# Designing a nanobody against an anti-sigma factor antagonist

The target is an anti-sigma factor antagonist from Eubacteriales, possibly a single domain of the protein.

Target sequence: MLELQTIVKGTDRMIELIGELDIATVDKFKTSVEEARQGATALILNMEKLSFVDSTGVGGLLNVIKSLKNDNIDVKIRNLSAEVYEVFDLLGLPMLLGREVFEQRE

Starting nanobody binder, numbered sequentially along the chain: EVQLVESGGGLVQPGGSLRLSCTASGMISDINVMGWYRQAPGNQRELAATITVFGVTNYADSVKGRFTISRDKNTVYLQMNSLKPEDTAVYYCHLVALVRRLSLADYWGQGTQVTVSS

Modelled complex:
């Protein structure tokens, strides 16, 4: 299950991801990003409450971020848990997307 | 249970080539990284190369330009060209995979000997 909440502030967007990003939820995520990106110059994916990912979910995330960057929308991922970040790092996402996309955690 | 079966080691002259393969069997998450580590006698096991399911590769400086890692699903290959005596080692297949929610586990093969000697 994935819940998505979008906050609009001028041309900035923040999408809060709550739950799991996987094969069952990735289409819901893609749809929410497509809606939120309209008129946006910056988009933040807040992953504080993201609790699980699978390879299909990560693949969808990669595609979405690459699409946003191709349209010159500044994209950031914030508040990744250490556990989710470890999975992203294992898979090489910072290298694929650019380290500037990720907020570092201690 | 997850098992890693390596093949392709052997004896080769300096400048020669070998191709290692490793197949991972069992129930393996799509979230994984496969690769090769090597250990020469008296040394610590060291990374040679890794590859993620998204094709992101990482190589030790000592093998860059000579070794190429590739994968097809749960089989990983290491093409080793321009081999040198210092490449002599036991090469171990390595898998890091998601085993529960966000828990990772390591798996190791039994190793295959590569010997580069005149």
């Amino acid at each position: 299950m994935l819940e998505l909440q979008t906050i609009v502030k001028g041309t900035d967007r923040m999408i809060e991801l709550i739950g799991e990003l996987d094969i069952a939820t990735v289409d819901k995520f893609k749809t929410s990003v497509e809606e939120a990106r309209q008129g946006a110059t910056a988009l933040i994916l807040n992953m504080e409450k993201l609790s699980f990912v699978d390879s299909t979910g990560v693949g969808g995330l990669l595609n979405v971020i690459k699409s946003l960057k191709n349209d010159n929308i500044d994209v950031k991922i914030r508040n990744l848990s250490a556990e989710v970040y470890e999975v992203f790092d294992l898979l090489g996402l910072p290298m694929l997307l650019g380290r500037e996309v990720f907020e570092q955690r201690e | 249970e997850v098992q890693l079966v390596e093949s392709g080691g052997g004896l080769v002259q300096p400048g020669g080539s070998l191709r290692l393969s490793c197949t991972a069997s069992g129930m393996i998450s799509d979230i994984n990284v496969m690769g090769w580590y090597r250990q020469a006698p008296g040394n610590q096991r060291e990374l040679a190369a890794t590859i993620t399911v998204f094709g992101v590769t990482n190589y030790a400086d000592s093998v860059k330009g000579r070794f190429t890692i590739s994968r097809d699903k749960n089989t990983v290959y290491l093409q080793m060209n321009s081999l040198k005596p210092e490449d002599t080692a036991v090469y171990y297949c390595h898998l890091v995979a998601l085993v529960r929610r966000l828990s990772l586990a390591d798996y190791w093969g039994q190793g295959t000997q590569v010997t580069v000697s005149s």

All structures and outcomes here are computed predictions, and none has been tested experimentally.

## Design 1: R101E

Arg101, in the binder's CDR3, forms a salt bridge with target Glu20 and lies against target Phe52, both in loops. Changing it to glutamate reverses the charge.

Computed binding goes down, so the starting design remains the current lead. Glu101 finds no stable partner, and binder Leu102 and Phe54 lose touch with target Phe52 and Leu93, respectively. A carboxylate cannot pair with Glu20 and may be repelled by it.

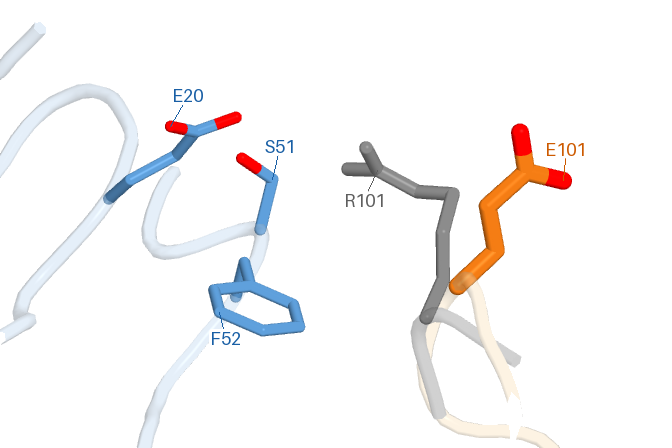
R101E near target Glu20, Ser51 and Phe52, with the old side chain in gray, the new one in orange and target residues in blue. Throughout, dashed lines are the polar contacts of just the one model drawn; a bond that most other predictions lack is treated as absent in the text.

## Design 2: R101M

Methionine now replaces the same arginine, putting a long, uncharged chain beside target Glu20 and Phe52.

This design ranks lower. Met101 makes no lasting contact, and binder Leu102 again leaves target Phe52. Since a neutral residue also loses ground, repulsion is unlikely to be the whole explanation for design 1. The salt bridge itself probably helps hold this part of CDR3 in place.

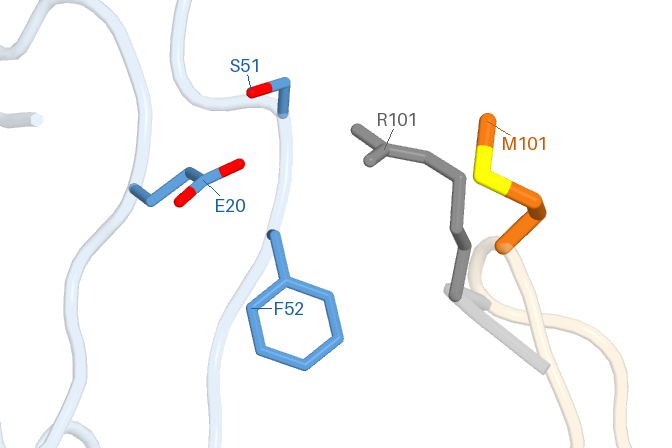
R101M beside target Glu20, Ser51 and Phe52.

## Design 3: V33I

Binder Val33, in CDR1, rests on Leu90 in a target helix. Isoleucine is one carbon larger.

The modelled interaction gets weaker. Ile33 still meets Leu90, but binder Leu104 no longer does, and binder Leu102 loses target Phe52. The extra carbon may crowd a spot that CDR1 shares with CDR3.

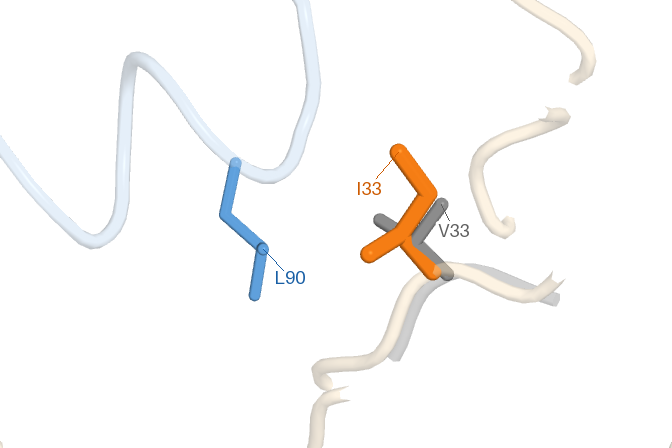
V33I next to target Leu90.

## Design 4: T52N

Binder Thr52, in CDR2, hydrogen-bonds to the backbone of target Leu91 and also nestles against that residue. Asparagine is polar too, but carries a longer amide side chain.

The design ranks far lower, and the nanobody can no longer be placed reliably on the target. There are therefore no new contacts to interpret. A backbone partner has little freedom to adjust, so threonine's particular reach and shape may matter.

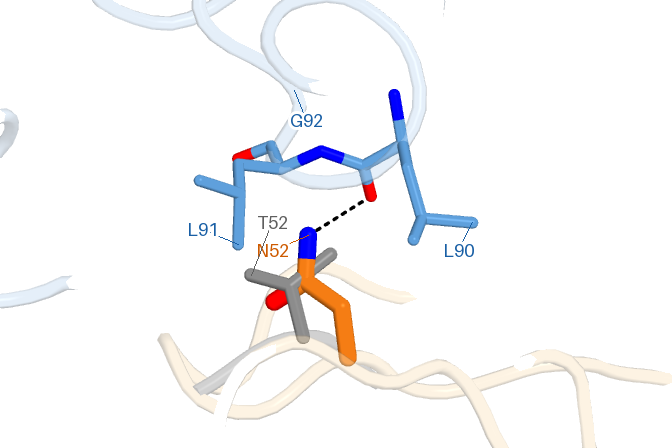
T52N with target Leu90, Leu91 and Gly92.

## Design 5: F54K

The ring of binder Phe54, in CDR2, sits among target Val58, Gly59, Leu62, Leu91 and Leu93, all helical residues. The change substitutes a flexible, positively charged lysine.

Computed binding drops sharply, and no trustworthy arrangement of the complex emerges. This patch is hydrophobic, and Gly59, lacking a side chain, leaves room for a ring. Lysine would probably fill it poorly while burying an unpaired charge.

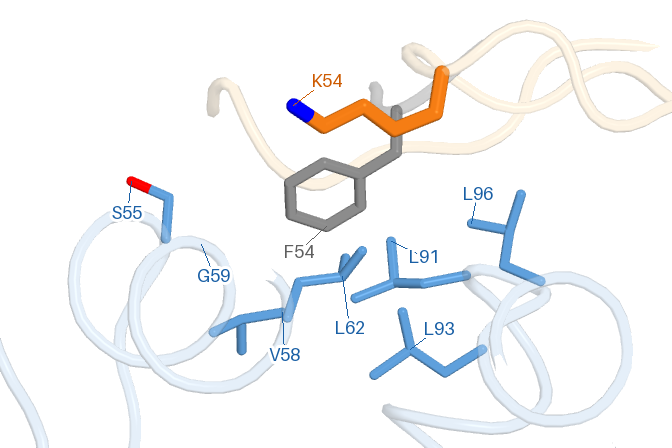
F54K among target Ser55, Val58, Gly59, Leu62, Leu91, Leu93 and Leu96.

## Design 6: D30S

Binder Asp30, in CDR1, hydrogen-bonds to target Ser55. Serine is shorter and uncharged.

The ranking is essentially unchanged, and the current lead keeps aspartate. Ser30 bonds to both the side chain and the backbone of Ser55. A small polar group seems sufficient here, with or without a charge.

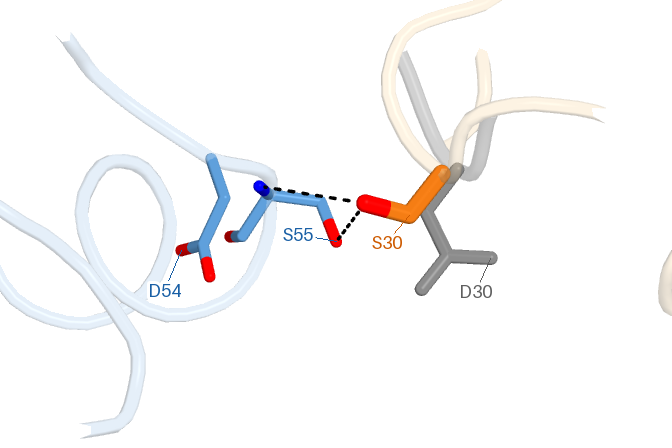
D30S near target Asp54 and Ser55.

## Design 7: V53I

Binder Val53, in CDR2, only grazes target Leu91. Isoleucine extends it by one carbon.

The modelled interaction gets stronger, and this design becomes the current lead. Ile53 settles against Leu91, and neighboring Phe54 now reaches target Leu96, although binder Leu102 loses target Val84. The added carbon likely fills a small hydrophobic gap. The same substitution ranked lower at position 33, where valine already made full contact.

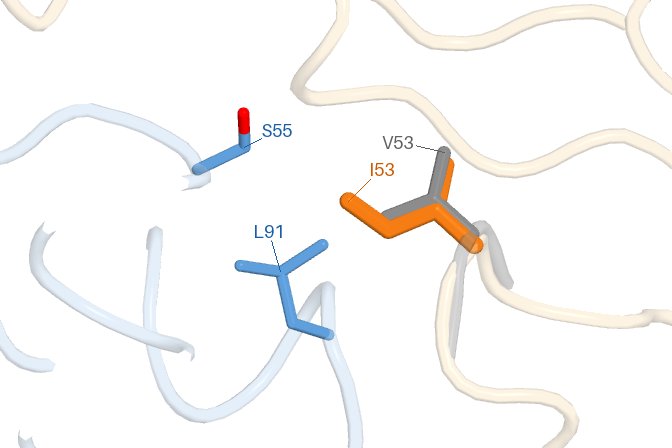
V53I beside target Ser55 and Leu91.

## Design 8: V56I

Binder Val56, also in CDR2, lies against target Gly92 and Leu96. It too is enlarged to isoleucine.

Computed binding goes down, so valine stays. Ile56 keeps the same partners, while binder Phe54 loses its recently acquired contact with Leu96. The larger side chain adds no new partner and may keep the ring from seating fully.

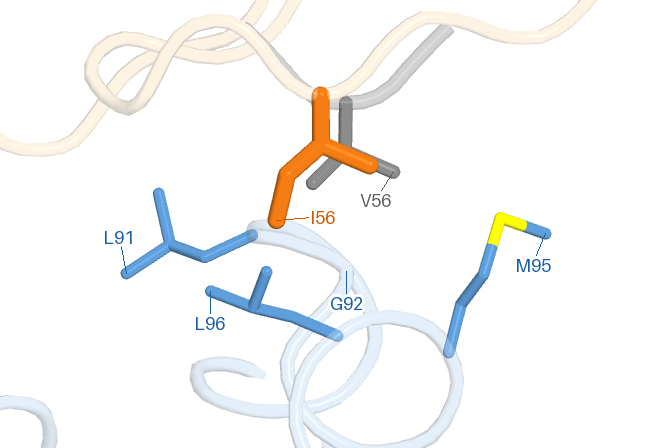
V56I with target Leu91, Gly92, Met95 and Leu96.

## Design 9: L102F

In the current lead, Leu102 of CDR3 touches target Phe52 and Glu83, between a loop and a helix. Phenylalanine offers a broader, flat surface.

This design ranks higher and takes over as the current lead. Phe102 spreads across target Leu50, Ser51, Phe52, Val53, Glu83, Val84 and Val87. Binder Leu104 gains target Val87, and binder Asp30 adds a hydrogen bond to the Ser55 backbone.

Binder Arg101, however, loses both its salt bridge and its contact with target Phe52. The ring's wider burial plausibly outweighs that cost, so the salt bridge appears replaceable when something else secures CDR3.

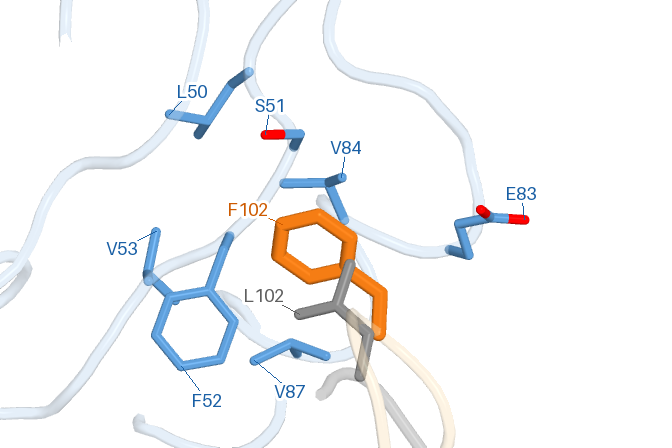
L102F among target Leu50, Ser51, Phe52, Val53, Glu83, Val84 and Val87.

## Design 10: N32L, V96R and F102L

Binder Asn32, in CDR1, just brushes target Leu91 and becomes leucine. Binder Val96, in CDR3, rests on target Leu90 and becomes arginine. Phe102, which spans target Leu50 to Val53 along with Glu83, Val84 and Val87, returns to leucine.

Computed binding goes up, and the current lead now carries Leu32, Ile53 and Arg96, with the original Leu102. Leu32 sits against Leu91, and Arg96 keeps the Leu90 contact, presumably through its hydrocarbon stem. Leu102 touches only target Phe52 and Glu83, but Arg101 regains its salt bridge and its contact with Phe52. Binder Ile31 withdraws from target Asp54, Ser55 and Leu91.

Better covering of Leu91 and the restored salt bridge are both plausible contributors. Because the changes come together, none can take the credit alone.

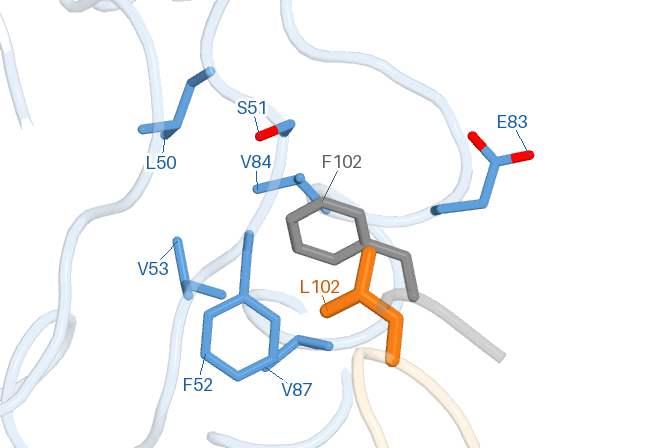
F102L among target Leu50, Ser51, Phe52, Val53, Glu83, Val84 and Val87.

## Design 11: L104I

Binder Leu104, in CDR3, leans on target Leu90. Isoleucine has the same size but branches closer to the backbone.

The modelled interaction holds about steady, and leucine is retained. Ile104 keeps Leu90 and also touches target Glu86. Either aliphatic shape seems to serve, and an extra contact need not raise the ranking.

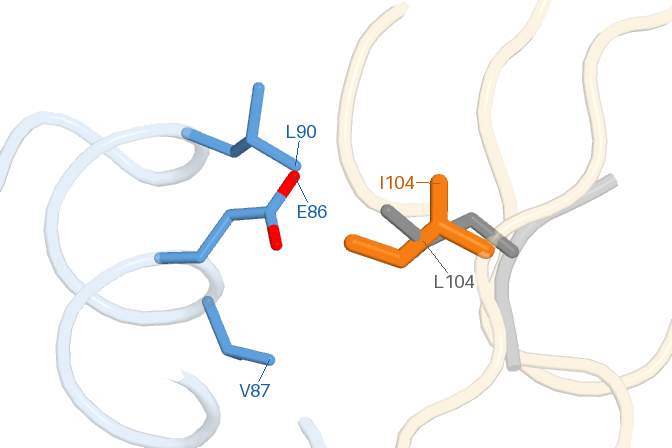
L104I near target Glu86, Val87 and Leu90.

## Design 12: L32W

Binder Leu32 fits against target Leu91. Tryptophan puts a large, rigid double ring in its place.

The design ranks lower. Trp32 makes only glancing contact with Leu91, while binder Ile31 gains target Val53, Asp54 and Ser55. The ring is probably too bulky to sit where leucine does, and the neighbor's gains do not make up the difference.

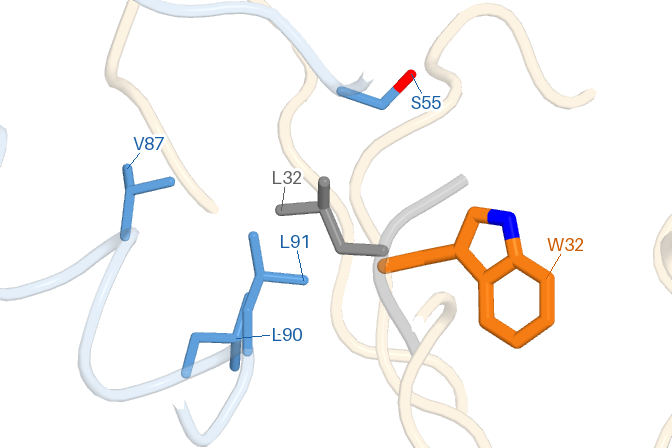
L32W with target Ser55, Val87, Leu90 and Leu91.

## Design 13: T52I

Binder Thr52 still rests on target Leu91 and hydrogen-bonds to its backbone. Isoleucine keeps threonine's branching but is larger and has no hydroxyl.

The modelled interaction gets much weaker. Ile52 touches Leu91 without the hydrogen bond, and binder Val56 loses target Gly92. Together with design 4, this suggests that the site needs both a compact shape and a well-placed polar group.

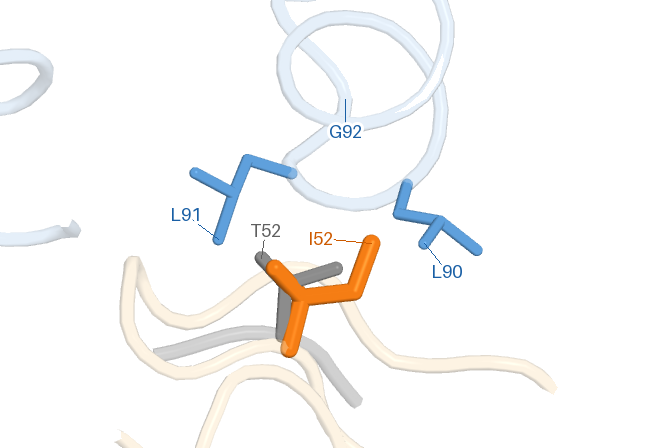
T52I beside target Leu90, Leu91 and Gly92.

## Design 14: I31L

In the current lead, Ile31 of CDR1 only skims target Ser55. The change swaps it for its isomer, leucine.

Computed binding hardly moves, so isoleucine stays. Leu31 is just as peripheral, though binder Ile53 loses a contact with Ser55. With so little of this side chain engaged, its branching probably matters little.

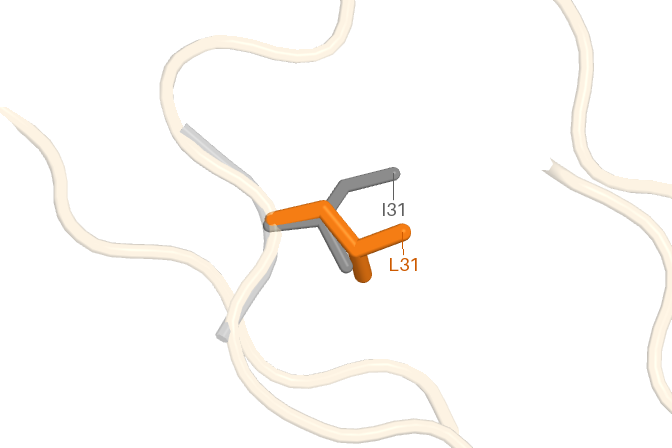
I31L, with no target residue near enough to be drawn.

## Design 15: L32F

Binder Leu32, the CDR1 contact with target Leu91, is changed to phenylalanine, a smaller aromatic than tryptophan.

The modelled interaction weakens. Phe32 scarcely reaches Leu91. Binder Ile31 gains target Asp54, Ser55 and Val87, but binder Asp30 loses its bond to the Ser55 backbone, and Ile53 loses Ser55 as well. Both aromatics thus give up close contact with Leu91, which suggests that leucine's shape matters more than sheer hydrophobic area.

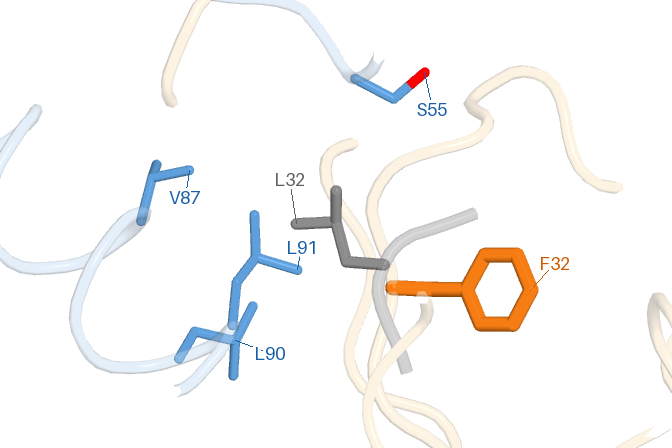
L32F with target Ser55, Val87, Leu90 and Leu91.

## Design 16: D30S, T52N and I53S

Binder Asp30, which hydrogen-bonds to the side chain and backbone of target Ser55, becomes serine. Thr52, bonded to the target Leu91 backbone, becomes asparagine. Ile53, which touches Ser55 and Leu91, becomes serine.

Computed binding falls steeply, and the current lead stands. Both serines make only faint contact. Asn52 touches Leu91 and bonds to the backbones of Leu90 and Leu91, but binder Leu32 loses Leu91 and Val56 loses Gly92.

T52N is a likely contributor, since it ranked far lower alone while D30S was neutral, though both were tested in the starting design. The share of I53S is unknown. Backbone hydrogen bonds are apparently not enough when the surrounding packing loosens.

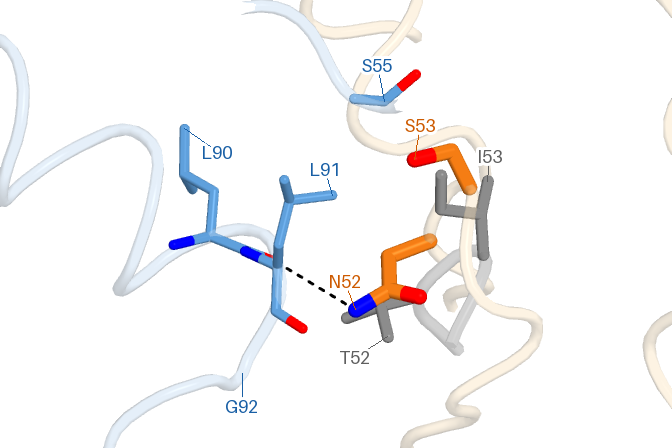
T52N and I53S near target Ser55, Leu90, Leu91 and Gly92.

## Design 17: R101V

Binder Arg101 pairs with target Glu20 and lies along target Phe52. Valine is short, branched and nonpolar.

This design ranks lower, and arginine is kept. Val101 preserves the Phe52 contact, and binder Leu98 joins it there, but the salt bridge is gone. Glutamate, methionine and valine all lose ground, which points to the charge pair as arginine's main contribution when leucine occupies position 102.

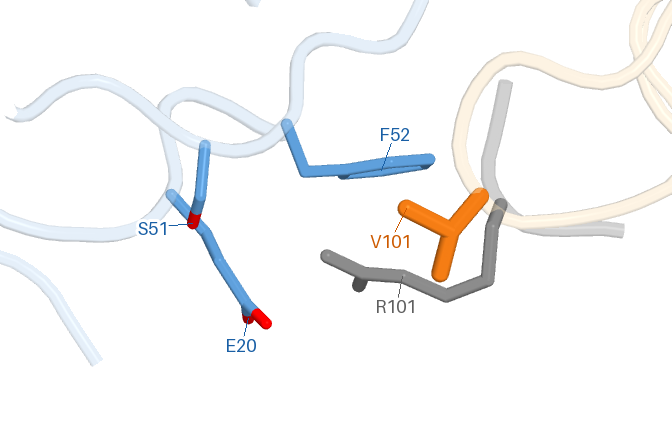
R101V beside target Glu20, Ser51 and Phe52.

## The final design

The best overall is design 10, which differs from the start by N32L, V53I and V96R. It ranks far higher than the starting nanobody, and its interface is predicted with confidence.

Final sequence: EVQLVESGGGLVQPGGSLRLSCTASGMISDILVMGWYRQAPGNQRELAATITIFGVTNYADSVKGRFTISRDKNTVYLQMNSLKPEDTAVYYCHLRALVRRLSLADYWGQGTQVTVSS

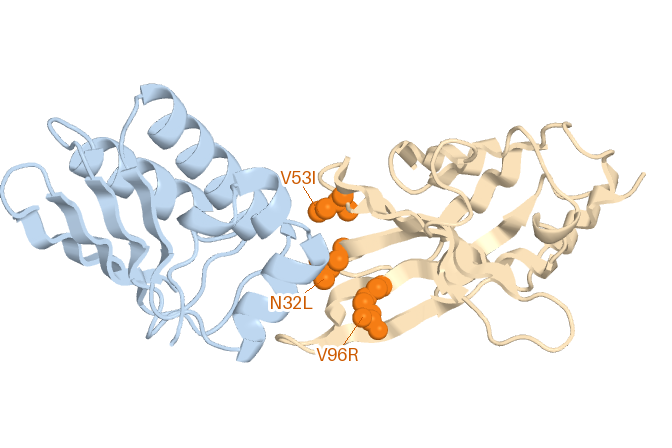
The final complex, with the target in pale blue, the binder in pale orange and side chains that differ from the start as orange spheres.

## What this target wants from a binder

The predictions favor close hydrophobic packing around target Leu90, Leu91 and the neighboring helical patch. CDR2 is central: binder position 54 suits an aromatic ring, position 52 a threonine bonded to the Leu91 backbone, and position 53 an isoleucine. Leucine at binder position 32 also covers Leu91, while Val33, Arg96 and leucine or isoleucine at 104 meet Leu90.

Near target Glu20 and Phe52, the predictions favor binder Arg101 with a hydrophobic neighbor at 102. Phenylalanine there can compensate for a lost salt bridge, but the best design keeps leucine and the charge pair. By target Ser55, binder position 30 accepts aspartate or serine, and position 31 accepts isoleucine or leucine.

The changes to avoid in the binder, by these predictions, are lysine at 54, asparagine or isoleucine at 52, aromatics at 32, extra bulk at 33 or 56, and removing the positive charge at 101. Larger side chains tend to help where they fill a gap, and to cost where they disturb a neighbor's fit.